The target is a bacterial ribbon-helix-helix protein of the CopG family: MEVNRTEKITFRCTALEKAALAEQAARCGISTSEYCRTLALGGRPKERYTEEERELFREIARLKGTLQRLNNYFGGRQYREVVEENQALINELKKILSR

The starting design is a 78-residue minibinder: GLEEAKRLLREVRGGIVRWRRQRRIAARRTREAEASKRDNAAANVRRFKGDFALASKLIDILQGNEALLENEIRILSQ

The two are predicted to dock like this:
């Protein structure tokens, strides 16, 4: 069923509070508005990833950076096959991180 | 240069250590999911086996780059 949310509720907050709410909503994979609405209605938005999953994503991001630095180094030194292999993996990791 | 290659080698070696840990975590999560009677157990097993395979692939790539950097440093140190 489609739901049309045509009404607004407005409240003031500090910049720090706004940033914190935006981060919390992002951890749940929903908008800040949806996060706030769910909490206000007595719901408990579920975080999208556990701490182990967040750690895994951080390690994937770290490795992507390492591979890019390796390709920058090897790209001028006739290591074409290695650079191509690293680039393919970089592209794969980028897809994982964008989920 | 030599100093950049040495820095990258340290970074790669650290990555190998961290990804071996991630592989162990994936293996543990696979075992836990295989023992689970939850509705999503089969999907979780597939996912965690995928994570294990990814970690293994990343370790292999890092080890290849490690060997190249070791050779590069040997050459540059002559």
């Amino acid at each position: 069923m489609e739901v049309n949310r045509t009404e607004k509720i407005t409240f003031r907050c500090t910049a720090l509070e706004k940033a914190a709410l935006a981060e919390q909503a992002a951890r749940c994979g929903i908008s800040t508005s949806e996060y706030c609405r769910t909490l206000a209605l007595g719901g408990r938005p579920k975080e999208r990833y556990t701490e182990e999953e967040r750690e895994l994503f951080r390690e994937i991001a770290r490795l992507k950076g390492t591979l890019q630095r390796l390709n920058n180094y090897f790209g001028g030194r006739q290591y074409r096959e290695v650079v191509e292999e690293n680039q393919a993996l970089i592209n794969e990791l980028k897809k994982i991180l964008s989920r | 240069g030599l100093e950049e290659a040495k820095r990258l080698l340290r970074e790669v070696r650290g990555g190998i250590v961290r990804w071996r840990r991630q592989r162990r975590i994936a293996a543990r999560r696979t075992r836990e999911a295989e023992a689970s009677k939850r509705d999503n157990a089969a999907a979780n097993v597939r996912r965690f086996k995928g994570d294990f395979a990814l970690a293994s692939k990343l370790i292999d790539i890092l080890q290849g780059n490690e060997a190249l950097l070791e050779n590069e440093i040997r050459i540059l140190s002559q």

The site is mostly helical. At one end the target presents an acidic patch (Glu52, Glu53, Glu55, Glu59), in the middle a hydrophobic strip (Leu56, Ile60, Leu63, Leu70, Leu89, Leu93), and at the other end an aromatic cluster (Tyr73, Phe74, Tyr79). The binder lays two helices against it.

All structures and binding effects here come from computation, with nothing measured experimentally. Each mutant is made from the best design so far, called the template, and compared with it.

## Mutant 1: E72A

E72A, in binder helix 2, leaves predicted binding about the same. Glu72 hydrogen-bonds to the target's Tyr73 and Tyr79 and forms a salt bridge with Arg77, while alanine only grazes Tyr73. Those polar contacts look valuable but appear dispensable. The starting design remains the template.

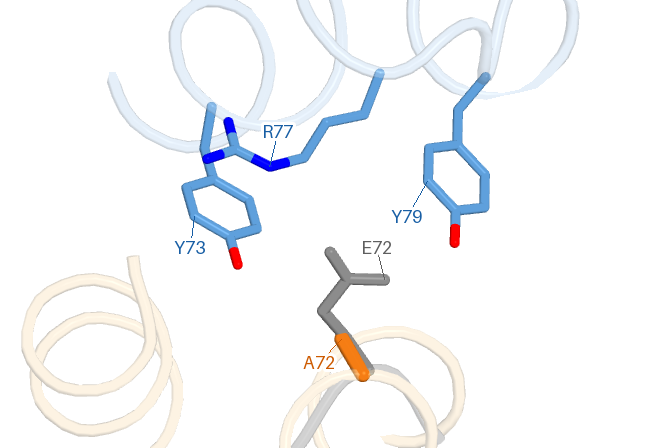
E72A, with the old side chain in gray, the new one in orange, and target residues Tyr73, Arg77 and Tyr79 in blue. These views use one predicted model apiece and draw its polar contacts as dashes; the text follows the consensus of the predictions, so the two can differ.

## Mutant 2: R29K

The predicted effect of R29K, in helix 1, is neutral. Arginine pairs with the target's Glu52 and Glu53, whereas lysine pairs with and rests against Glu52 alone. The wider reach of arginine seems to matter little, and the mutation is not kept.

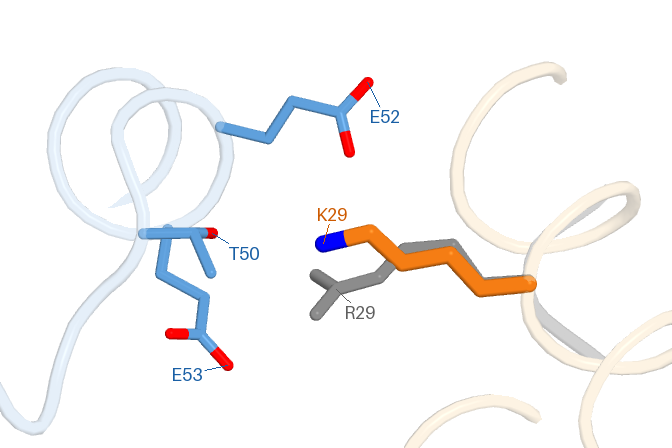
R29K beside target Glu52 and Glu53.

## Mutant 3: K57R

K57R, in helix 2, is predicted to bind about as well as the template. The salt bridge to target Glu92 survives, as expected with the charge retained, but packing against Leu89 goes. Binder Trp19 also loses target Leu63, and binder Leu58 loses target Leu93. Lys57 stays.

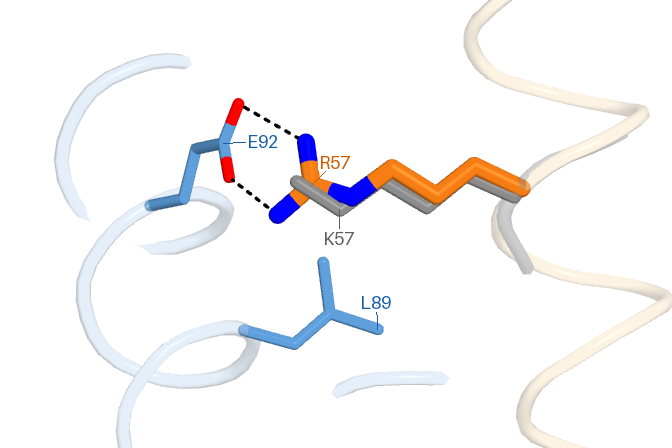
K57R with target Leu89 and Glu92.

## Mutant 4: E72L

E72L brings a large predicted loss and is rejected. The mutant cannot be placed reliably on the target, so there are no new contacts to compare with those of Glu72. Since alanine was tolerated, losing the glutamate's polar bonds is unlikely to be the whole cause. A bulky, branched hydrophobic group may fit poorly at this edge of the aromatic cluster.

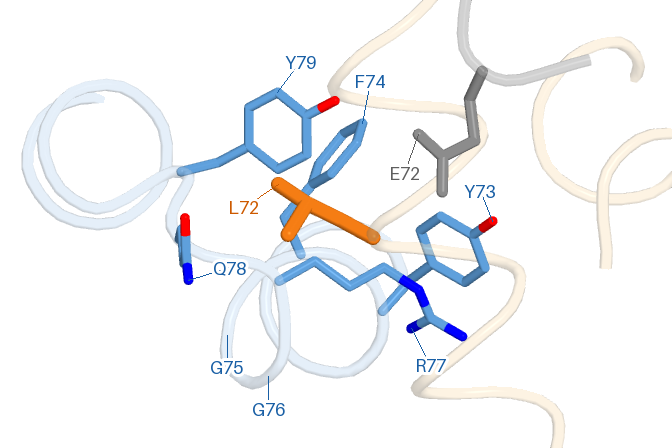
E72L laid onto the template's pose, near target Tyr73, Arg77 and Tyr79.

## Mutant 5: R21K

With R21K, in helix 1, predicted binding is essentially unchanged. Both side chains form a salt bridge with target Glu55, suggesting that either positive group will serve. The template keeps Arg21.

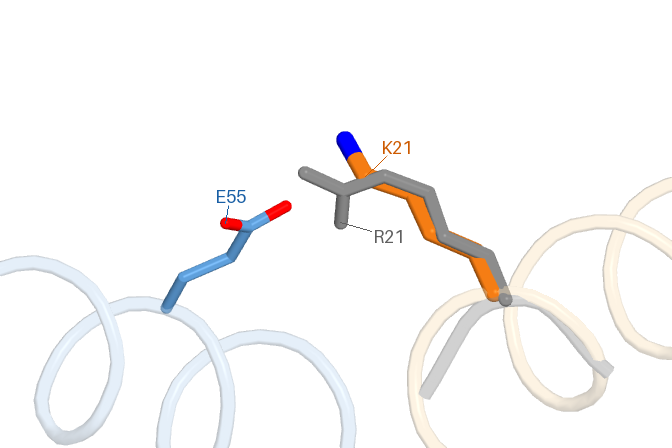
R21K next to target Glu55.

## Mutant 6: I61W

I61W, in helix 2, gives neither a predicted gain nor a loss. Isoleucine lies against target Leu89, and the larger tryptophan reaches Glu85 too. Meanwhile, binder Trp19, Leu58 and Leu68 lose their packing against target Leu63, Leu93 and Tyr79, respectively. These changes may offset each other, and Ile61 is retained.

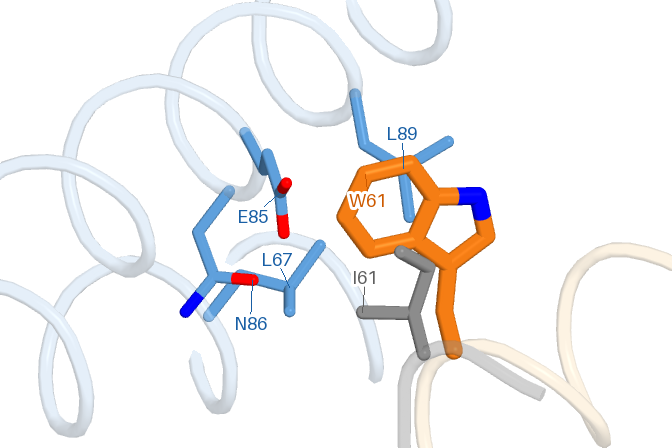
I61W among target Glu85, Asn86 and Leu89.

## Mutant 7: L54M

L54M, also in helix 2, makes no appreciable difference to predicted binding. Leucine only brushes the target's Ile60, Glu92, Leu93 and Ile96, and methionine is similarly loose against Ile60 and Ile96. One lightly engaged hydrophobic residue replaces another, and the template stands.

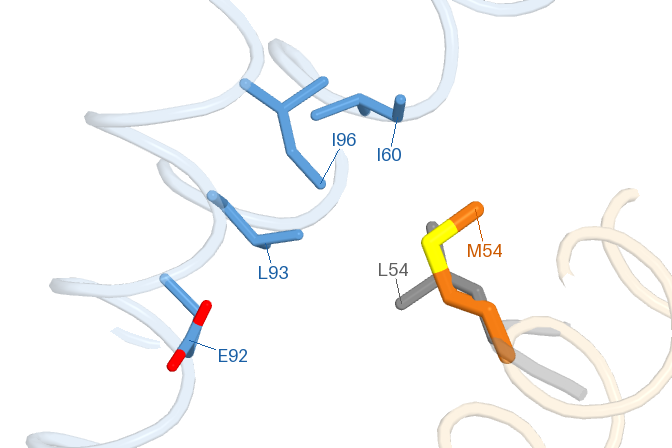
L54M with target Ile60, Glu92, Leu93 and Ile96.

## Mutant 8: Q22Y

The helix 1 mutant Q22Y is predicted to bind much like the template. Glutamine sits against target Leu56 and Glu59, while tyrosine keeps only Leu56. Other contacts along the helix drop away, including the salt bridge from binder Arg28 to target Glu52. The ring offers no evident advantage and is not adopted.

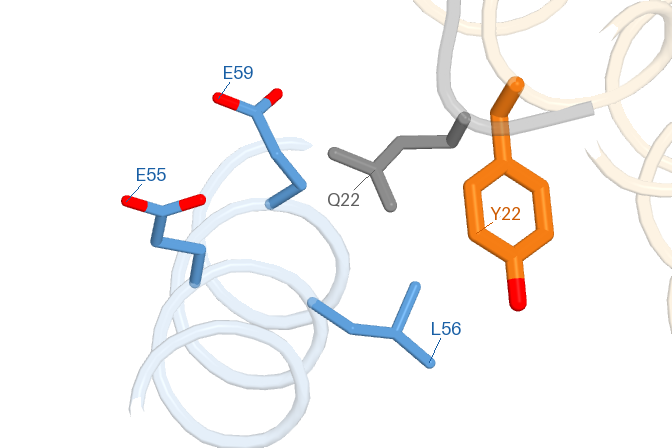
Q22Y near target Glu55, Leu56 and Glu59.

## Mutant 9: R47Y

For R47Y, in helix 2, the predicted effect is negligible. The salt bridge to target Glu53 disappears, and tyrosine makes only glancing contact with target Arg99. This ion pair probably contributes little on its own. Arg47 remains.

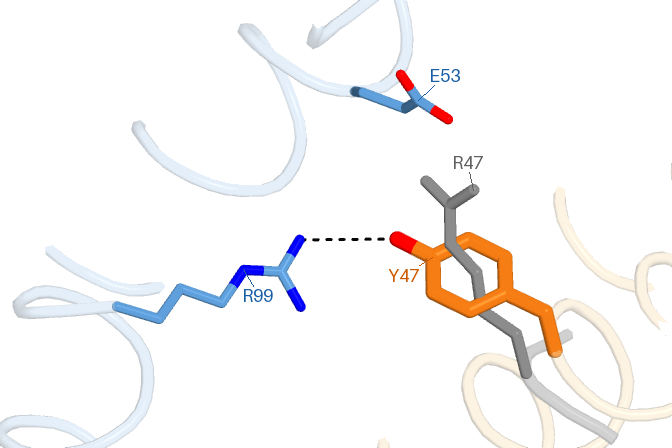
R47Y with target Glu53 and Arg99.

## Mutant 10: K57W

Predicted binding holds steady with K57W. Tryptophan keeps lysine's contact with target Leu89 and lies against Glu92 instead of forming a salt bridge. Together with K57R, this suggests that the position accepts different long or large side chains, charged or not. The template is unchanged.

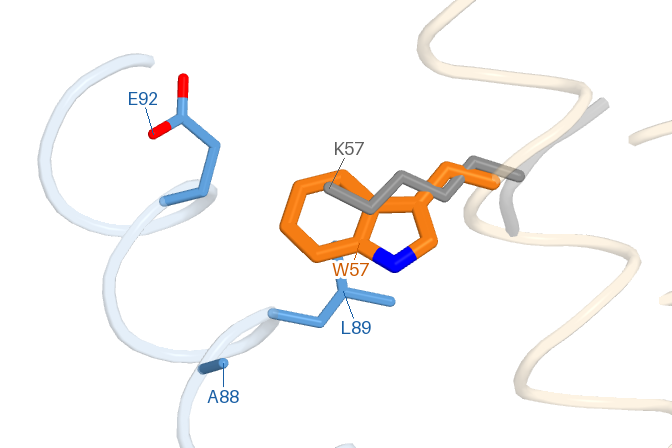
K57W beside target Ala88, Leu89 and Glu92.

## Mutant 11: L58S

L58S, in helix 2, produces a predicted gain. Leucine packs against the target's Leu63, Leu89 and Leu93, whereas serine hardly reaches Leu63 and Leu89. Elsewhere, binder Leu54 now settles against target Ile60, and binder Ala5 loses target Tyr73.

Removing a leucine from a hydrophobic interface usually hurts, and serine's own contacts do not explain the result. One possibility is that the smaller residue lets neighboring parts of the helix seat better. This mutant becomes the template.

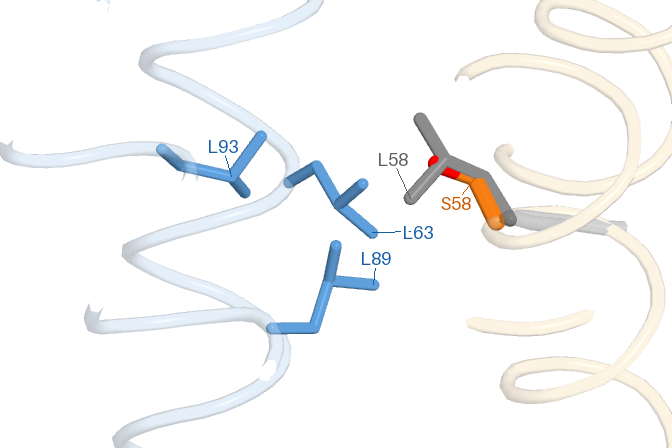
L58S facing target Leu63, Leu89 and Leu93.

## Mutant 12: I25K

Adding I25K in helix 1 has no clear predicted effect. Isoleucine skims target Glu52 and Glu55, and lysine forms a salt bridge with Glu55. However, binder Arg29 loses its bridge to target Glu53, so the extra charge may just redistribute pairing across the acidic patch. I25K is not carried forward.

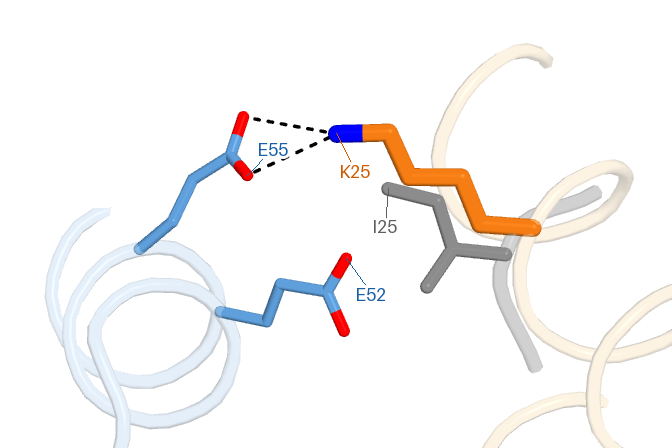
I25K with target Glu52 and Glu55.

## Mutant 13: R18P

R18P, in helix 1, is predicted to bind on a par with the template. Arginine packs against target Glu59 and Arg62, pairing with the first but bringing like charges together at the second. Proline keeps only the packing against Glu59. Relief of repulsion might balance the lost salt bridge and proline's usual cost in a helix. Arg18 stays.

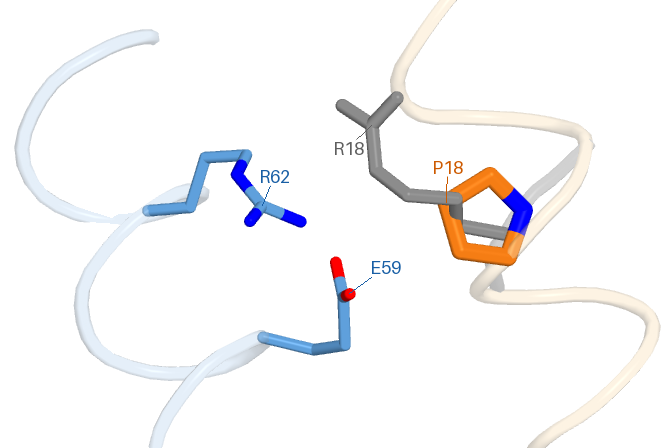
R18P near target Glu59 and Arg62.

## Mutant 14: R28N

The prediction for R28N, in helix 1, is again level. Arginine's salt bridge to target Glu52 is lost, and asparagine finds no lasting partner. Binder Arg29 also lets go of target Glu53, reinforcing the impression that individual ion pairs here are expendable. The mutation is set aside.

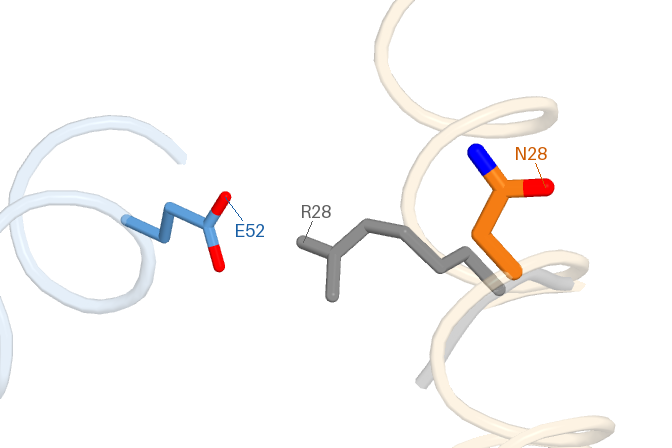
R28N alongside target Glu52.

## Mutant 15: L68A

L68A, in helix 2, is predicted to bind better. Leucine contacts the target's Phe74, Tyr79 and Val82, and alanine keeps the aromatic partners while giving up Val82. Binder Asn71 gains a hydrogen bond to target Tyr79, and binder Ala5 and Leu54 pick up target Tyr73 and Ile96, respectively. Binder Leu8 loses target Arg69.

A methyl group may be enough to meet these rings while letting the surrounding residues fit more closely. L68A joins L58S in the template.

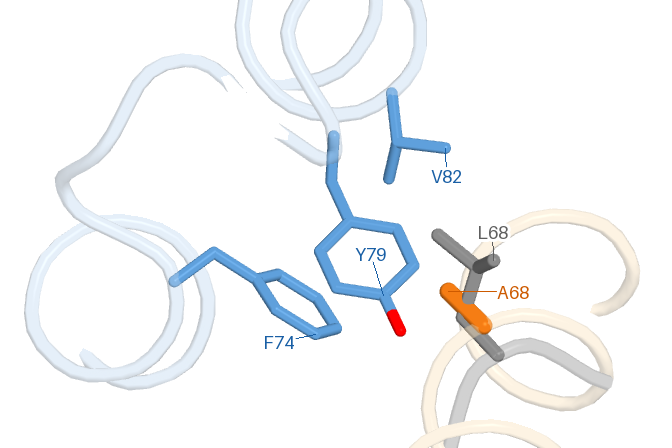
L68A with target Phe74, Tyr79 and Val82.

## Mutant 16: R29H

R29H leaves predicted binding where it was. In this template Arg29 pairs with target Glu53, while histidine instead hydrogen-bonds to and rests against Glu52. As with lysine, another way of meeting the acidic patch seems equally acceptable. Arg29 is retained.

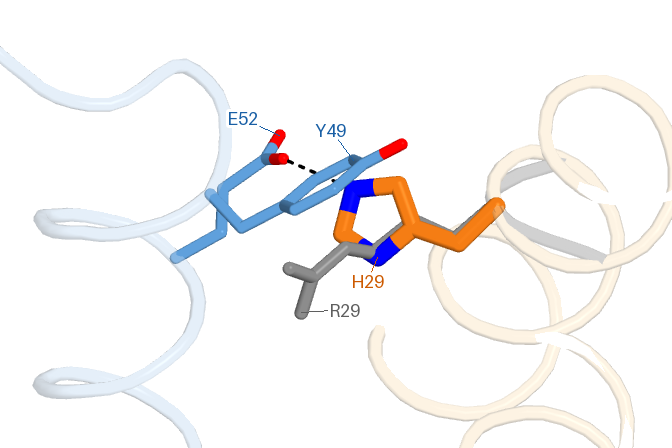
R29H near target Tyr49 and Glu52, with the old binder laid onto the new pose.

## Mutant 17: L76F

L76F, near the end of helix 2, has a neutral predicted effect. Leucine and phenylalanine both make only marginal contact with target Tyr73, so the position is probably too peripheral for a ring to help. The template keeps Leu76.

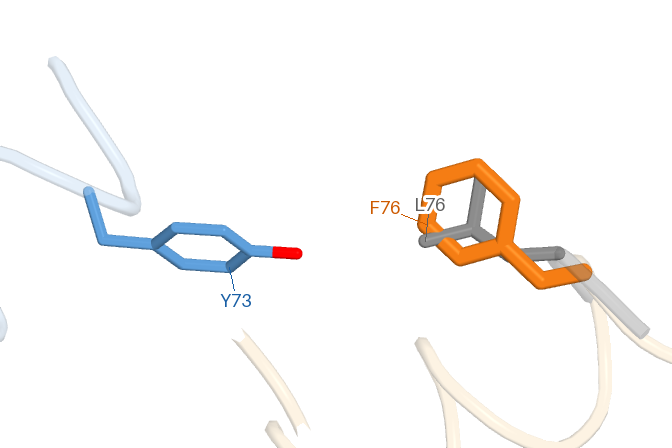
L76F near target Tyr73, with the old binder laid onto the new pose.

## The resulting design and what the target favors

The best design overall carries L58S and L68A and is predicted to bind far better than the start: GLEEAKRLLREVRGGIVRWRRQRRIAARRTREAEASKRDNAAANVRRFKGDFALASKSIDILQGNEAALENEIRILSQ

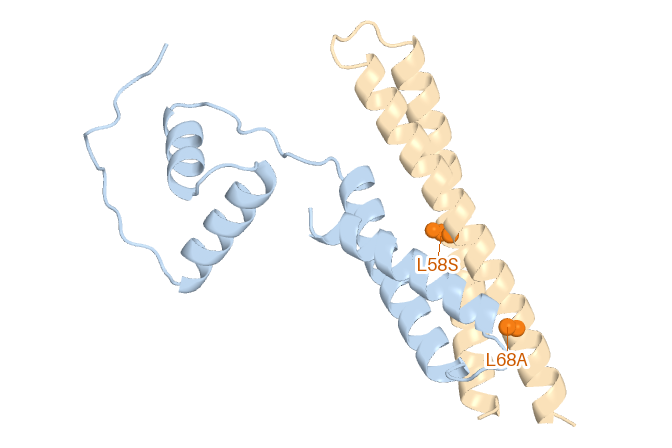
The whole final complex, with the target in pale blue, the binder in pale orange, and the side chains that differ from the start as orange spheres.

The predictions favor a hydrophobic face spread over both binder helices. On helix 1, Trp19 covers target Leu56, Ile60 and Leu63, while Leu8 and Val12 meet target Leu70. On helix 2, Leu54, Ile61 and Leu62 follow the hydrophobic strip, and Leu69 reaches target Tyr73 and Phe74. Binder Glu11, Asn65 and Asn71 add hydrogen bonds to target Thr66, Asn86 and Tyr79, respectively. Most of these positions were never varied, so their importance is inferred from the modelled contacts.

Within that face, the predictions favor small side chains at binder positions 58 and 68, where serine and alanine each outperform leucine. Positive binder residues complement the acidic patch, but none of those tested appears individually essential, and adding another brings no predicted gain. Larger aromatics at binder positions 22, 47, 57, 61 and 76 likewise offer no predicted benefit. The substitution to avoid is leucine at binder position 72, where the predictions accept either glutamate or alanine.